Side-chain changes in a nanobody against a Methylobacterium DUF1330 protein

The target is a DUF1330 domain-containing protein from an unclassified Methylobacterium, possibly a single domain of it. The site spans a helical surface, neighbouring strands and loops.

Target sequence: MSVYVLIDLDVHDPEVFAEYVAKVGPLIIQYGGKVVATDPEPELYEGDWAPSLVVVLEFETRAAVRAFYDAPEYQPIRAIRINSATSNGLIAVGR

Starting nanobody: QVQLQESGGGLVQAGGSLRLSCAASGSDSGFYWAGWYRQAPGKEREFVAAILSNGRTYYADSVKGRFTISRDNAKNTVYLQMNSLKPEDTAVYYCAVILLDDFLALYWGQGTQVTVSS

Here is the predicted structure of the unmutated complex.
């Protein structure tokens, strides 16, 4: 059973964000993650959620997601994301 | 395999113009982010311009008003129109992209030389 990480980002510094993608990508792959969807203009069907860039990652387990997110190597990379984008949501779904 | 092919570099006199192109192959998804960087001898690579999938553009201060980034989604190509070139613009220019179907990588071209003589 897969675990999905849903990320909703509002990118405001695209130069710094490109650096984030270049650094985070190999680390996500190292922890067994892959991108299953990317949509910079998600379609809203109901509610008042106003998403910007939505990315969906897939991991095998929640333990893998936690290992990635808590990894010491991720913390300085996470700071690059925070400096270039506002996270409006970042959740793991599935068991 | 995704590949980026830059073209349009060359030798030009100060005040002249060049148009760089960067065509992506190996993916049909299009760009989320496409941009140009440059590196002069003995210097670090520096940001020049970027264009997002929604058409929004960004420029380094040193090139604002002189350079224009654009794209052709049907050709999976990004362009850099460089006007009013100065000797200080002399560098190897690299295109870089983030693809919608591979959001875990920043892909780089091989670079194209731009030389501006005074």

Numbering is sequential along each chain, not by an antibody scheme. All structures and binding effects here are computed, and none is measured. Each mutant is made from and compared with the incumbent, the best design so far.

1. G30→P in CDR1 with A105→H in CDR3 is predicted to be advantageous and becomes the incumbent. Position 30 has no lasting target contact before or after, and either residue at 105 only grazes target V21. Binder L100 adds contact with target T38. Proline may stiffen the loop, but the contacts do little to explain the gain, and neither change is isolated.

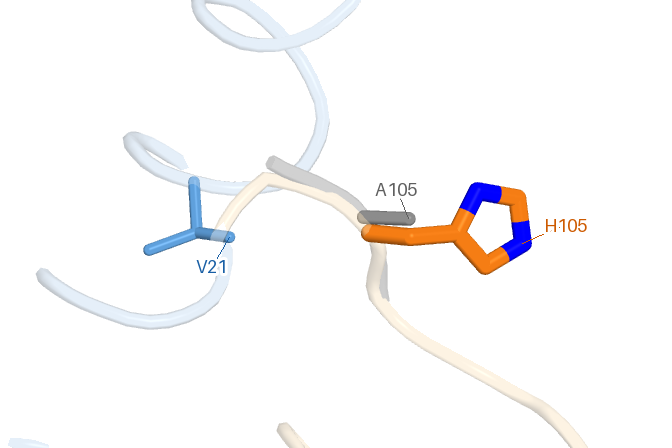
A105→H beside target V21, with the old side chain gray, the new one orange and target residues blue. Throughout, dashed lines are the polar contacts of just the one model drawn; the discussion ignores those that don't recur across predictions.

2. Y32→F in CDR1 with F103→E in CDR3 gives a large predicted loss. In the incumbent, Y32 lies against target F17, P40 and L53, and F103 against target F17, T38, L53 and V55. The mutant cannot be placed reliably. A charge facing this mostly nonpolar patch is a plausible cause, though the pair cannot establish it.

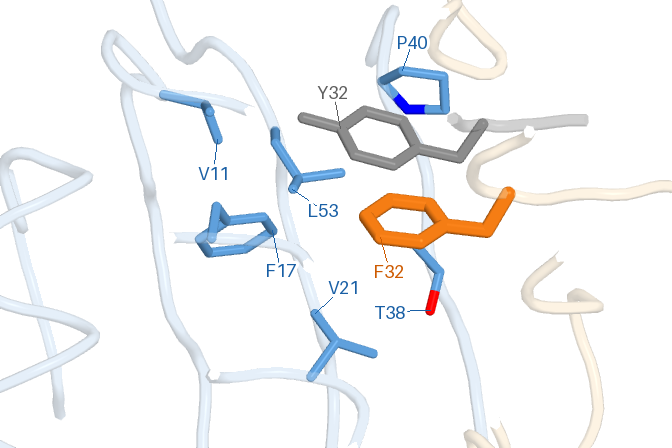
Y32→F with target V11, F17, V21, T38, P40 and L53.

3. L106→F in CDR3 comes out behind in the prediction. Leucine rests on target A22, while phenylalanine also reaches A18. Binder F103 and L104 pick up target V21 and K34, respectively. The added contacts do not explain the loss; a rigid ring may fit this helix face less well.

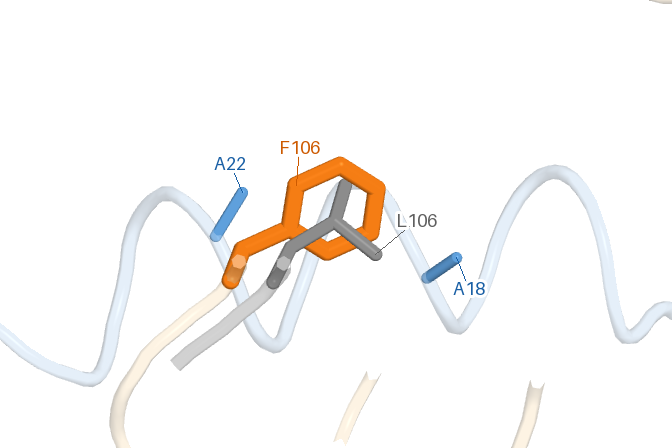
L106→F with target A18 and A22.

4. W33→Q in CDR1 yields a predicted gain and is carried forward. Glutamine keeps tryptophan's packing on target P14 and the hydrogen bond to its backbone, but leaves target A18. Binder Y32 gains target V11, and binder I98 trades target A18 for F17. The slimmer side chain may let its neighbours settle more closely.

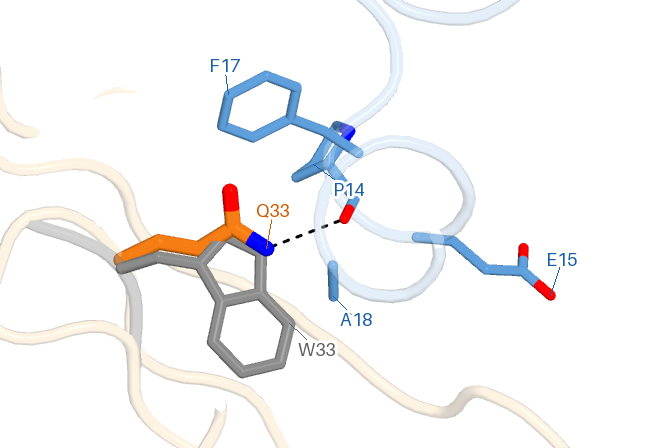
W33→Q with target P14, E15, F17 and A18.

5. With L106→A, computed binding goes down sharply. Leucine covers target A18 and A22 in the current incumbent, whereas alanine only brushes them and V21. Binder I98 regains target A18, but a methyl group at 106 appears too short to span the gap to the helix.

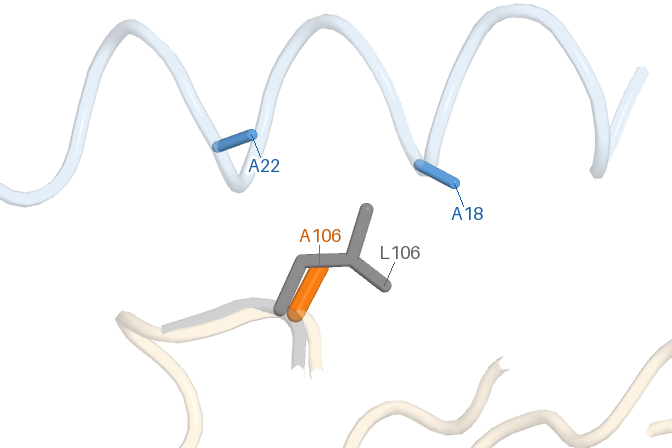
L106→A with target A18 and A22.

6. Y32→R with L106→Y is predicted to be damaging. The nanobody takes a different pose, in which arginine keeps target P40 but loses V11, F17 and L53. Position 106 moves from target A18 and A22 to P14. Both changes add polarity at nonpolar contacts, and either could be responsible.

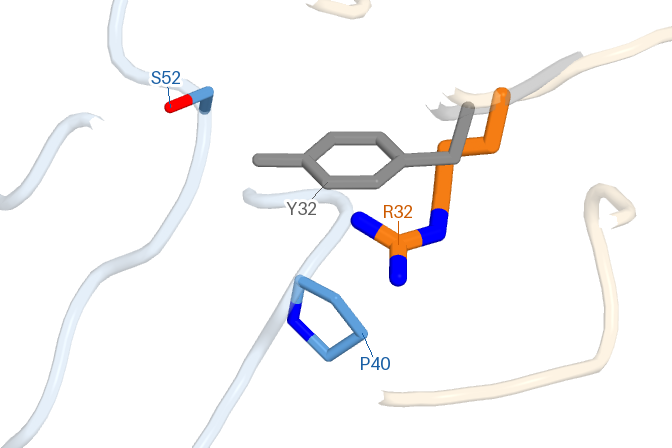
Y32→R with target P40 and S52, the old binder laid onto the new pose.

7. Y32→I with H105→F falls far behind in the prediction. The pose shifts, and isoleucine retains only target P40. Position 105 loses its slight contact with target V21, and binder F103 loses target L53. A short, branched residue may lack the ring's reach at 32, although H105→F may contribute.

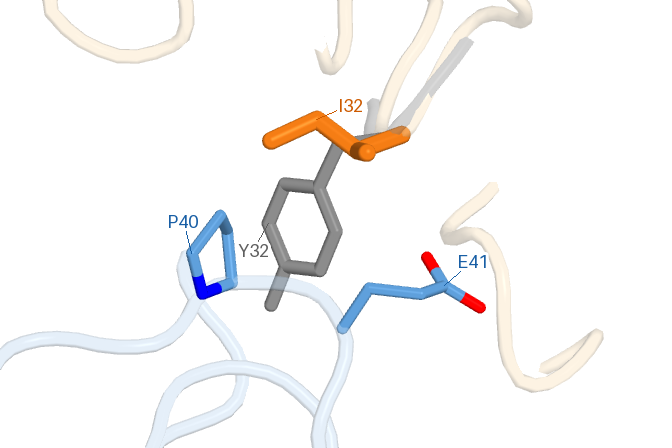
Y32→I with target P40 and E41, the old binder laid onto the new pose.

8. Y32→F with Y58→F in CDR2 comes out ahead in the prediction and becomes the incumbent. F32 preserves the packing on target V11, F17, P40 and L53, while F58 keeps target P14 and adds H12. Removing hydroxyls may make these rings easier to bury, but the gain cannot be assigned to either change.

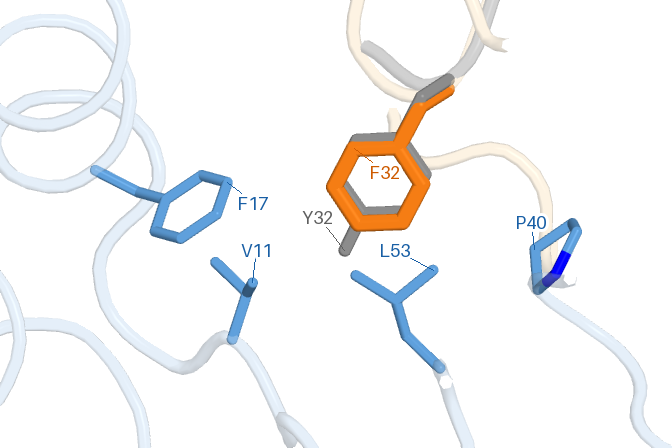
Y32→F with target V11, F17, P40 and L53.

9. F103→E alone causes a large predicted loss. Packing on target F17, T38, L53 and V55 gives way to a glancing contact with V35. Binder L104 also leaves target G25 and I28 and picks up V21. The hydrophobic patch appears to reject a carboxylate, which could also account for mutant 2.

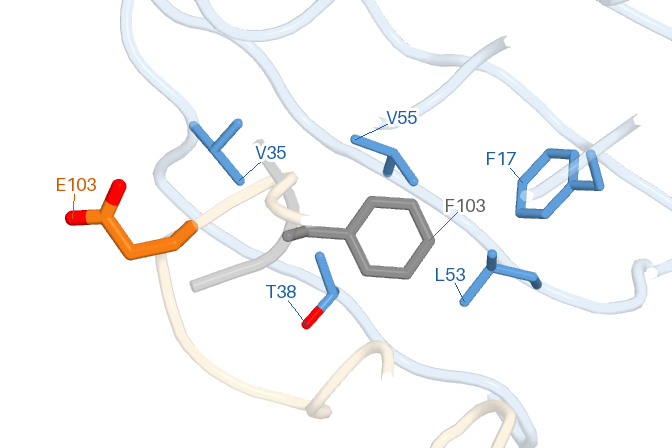
F103→E with target F17, V35, T38, L53 and V55.

10. L100→V in CDR3 is predicted to be tolerated, with about the same result as the incumbent, so leucine stays. Valine keeps the contact with target P40 and adds T38. A smaller aliphatic side chain seems sufficient here.

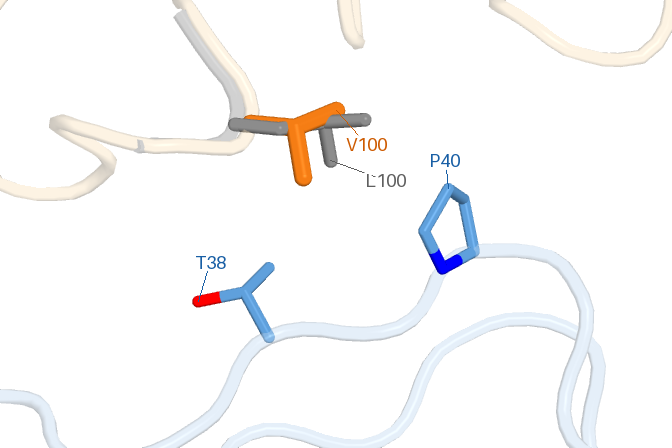
L100→V with target T38 and P40.

11. Computed binding goes down with L106→D. Aspartate holds on to target A22 but loses A18, which binder I98 picks up. These target alanines offer no partner for a charge. The loss is milder than with L106→A, suggesting that reach matters as well as nonpolar character.

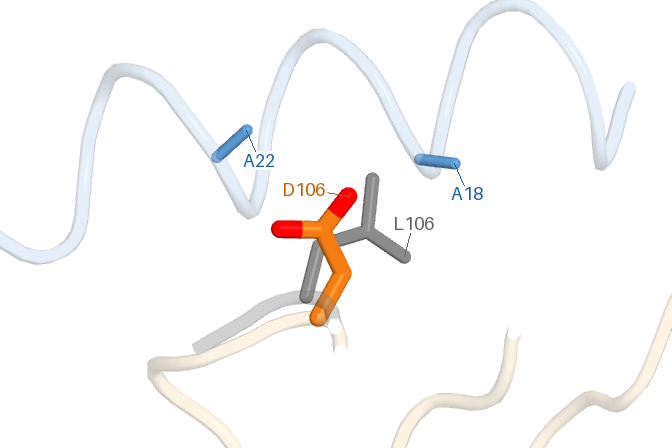
L106→D with target A18 and A22.

12. L100→N gives a predicted loss. Asparagine still packs on target P40, and its backbone forms a hydrogen bond to target T38. Given the result with valine, the cost probably lies in placing a polar amide against the proline ring.

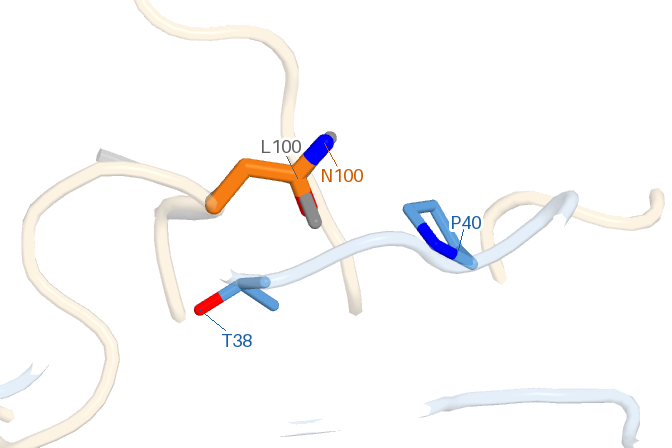
L100→N with target T38 and P40.

13. Q33→M with F103→L comes out behind in the prediction. Methionine packs on target P14 and A18 but loses the hydrogen bond to the P14 backbone, and binder I98 also gains target A18. Leucine at 103 keeps target T38, L53 and V55 but misses F17. Either missing interaction could explain the result.

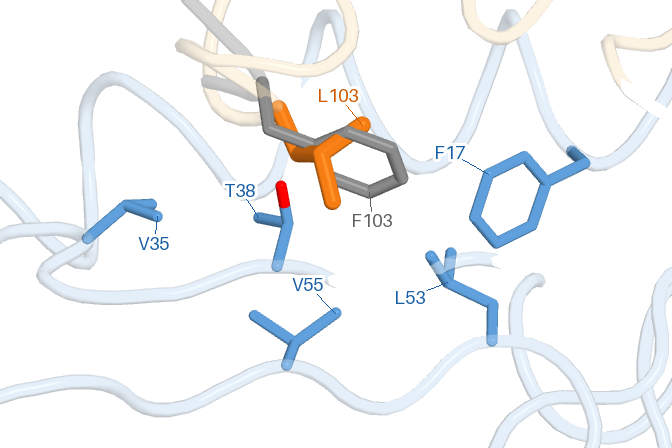
F103→L with target F17, V35, T38, L53 and V55.

14. F58→Y with L100→F is predicted to be damaging. Tyrosine keeps target H12 and P14, so the H12 contact does not require phenylalanine. F100 adds target T38 to P40. Contacts alone do not explain the loss, which may reflect the restored hydroxyl, the bulk at 100, or both.

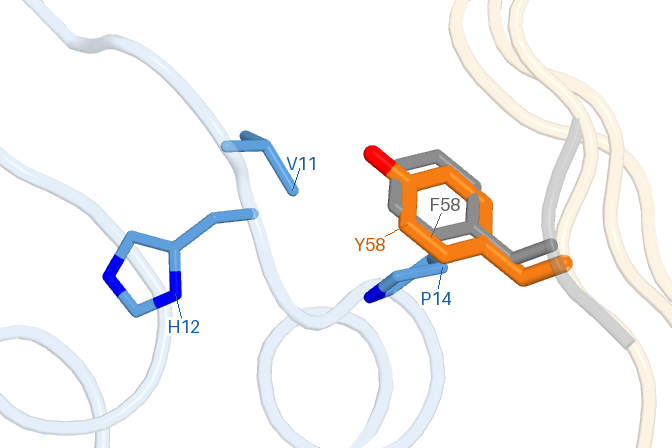
F58→Y with target V11, H12 and P14.

15. R56→E in CDR2 with F103→L leaves computed binding about level, and the incumbent stays. Glutamate gives up arginine's salt bridge to target D10 and hydrogen bond to the target V11 backbone, while L103 again misses target F17. Unless the changes offset each other, neither costs much. That points tentatively to Q33→M as the problem in mutant 13.

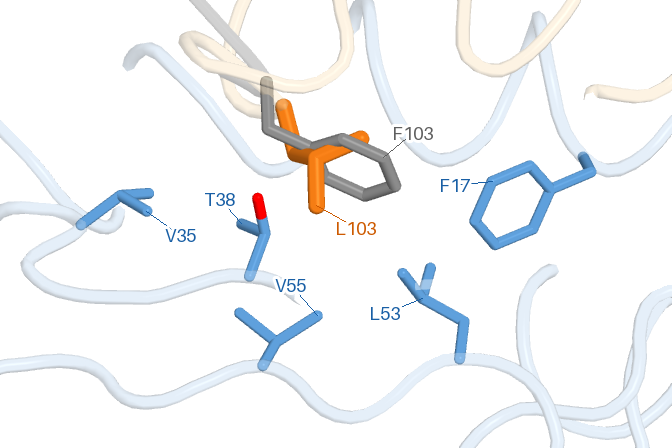
F103→L with target F17, V35, T38, L53 and V55.

16. L52→S in CDR2 is predicted to be severely damaging. Leucine sits against target V11, and with serine no reliable binding arrangement emerges. This modest hydrophobic contact may anchor CDR2, or leucine may support the loop's shape.

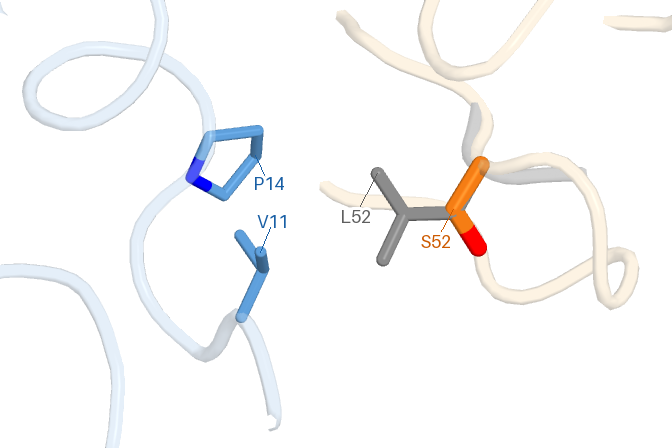
L52→S with target V11 and P14, the mutant laid onto the earlier design's pose.

17. With F58→L and F103→E, computed binding drops steeply. L58 keeps target P14 but loses H12, and binder L52 gains target P14. As in mutant 9, E103 only skims target V35, and binder L104 exchanges target G25 and I28 for V21. F103→E alone gives a large predicted loss, so the effect of F58→L remains unclear.

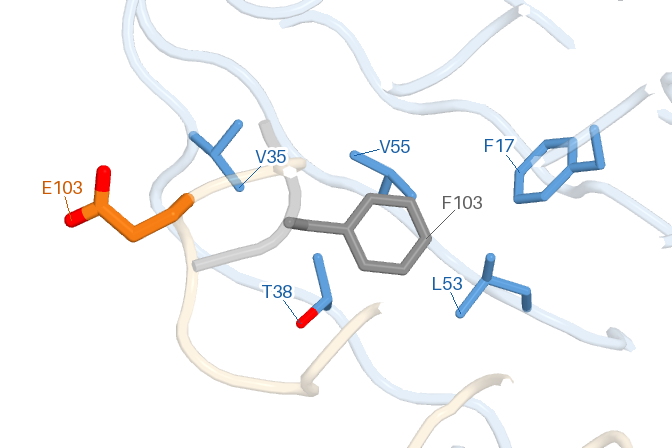
F103→E with target F17, V35, T38, L53 and V55.

The best design is mutant 8, which carries G30→P, Y32→F, W33→Q, Y58→F and A105→H. It is far ahead of the start in the prediction, and its interface is modelled with confidence.

Final nanobody: QVQLQESGGGLVQAGGSLRLSCAASGSDSPFFQAGWYRQAPGKEREFVAAILSNGRTFYADSVKGRFTISRDNAKNTVYLQMNSLKPEDTAVYYCAVILLDDFLHLYWGQGTQVTVSS

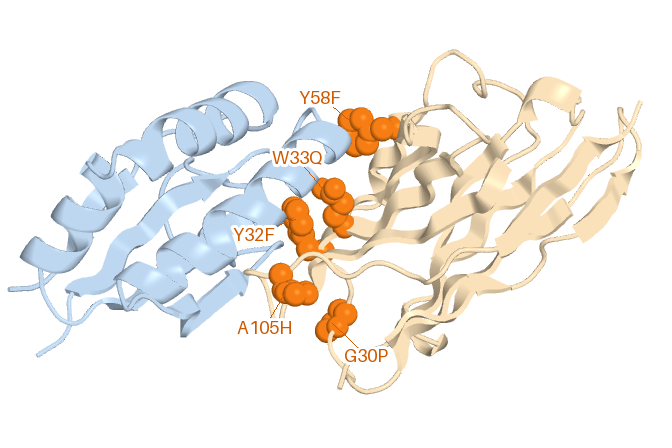
The final complex, with the target pale blue, the binder pale orange and side chains that differ from the start as orange spheres.

For this target, the predictions favor a largely hydrophobic interface. Binder F32 and F103 share the patch around target F17 and L53. Position 32 appears to suit an aromatic ring, while 103 needs a large nonpolar side chain and may accept leucine. Leucine is favored at 52, against target V11, and at 106, against target A18 and A22. Position 100 takes leucine or valine against target P40.

Around target P14, the predictions favor a slim hydrogen-bonding residue, glutamine, at 33, with F58 alongside. The salt bridge from binder R56 may be dispensable. Binder F47, A50, I98 and L104 also contact the target but are never varied.

The predictions argue most strongly against glutamate at 103, serine at 52 and alanine at 106. They also disfavor aspartate or phenylalanine at 106, asparagine at 100 and, from paired changes only, arginine or isoleucine at 32.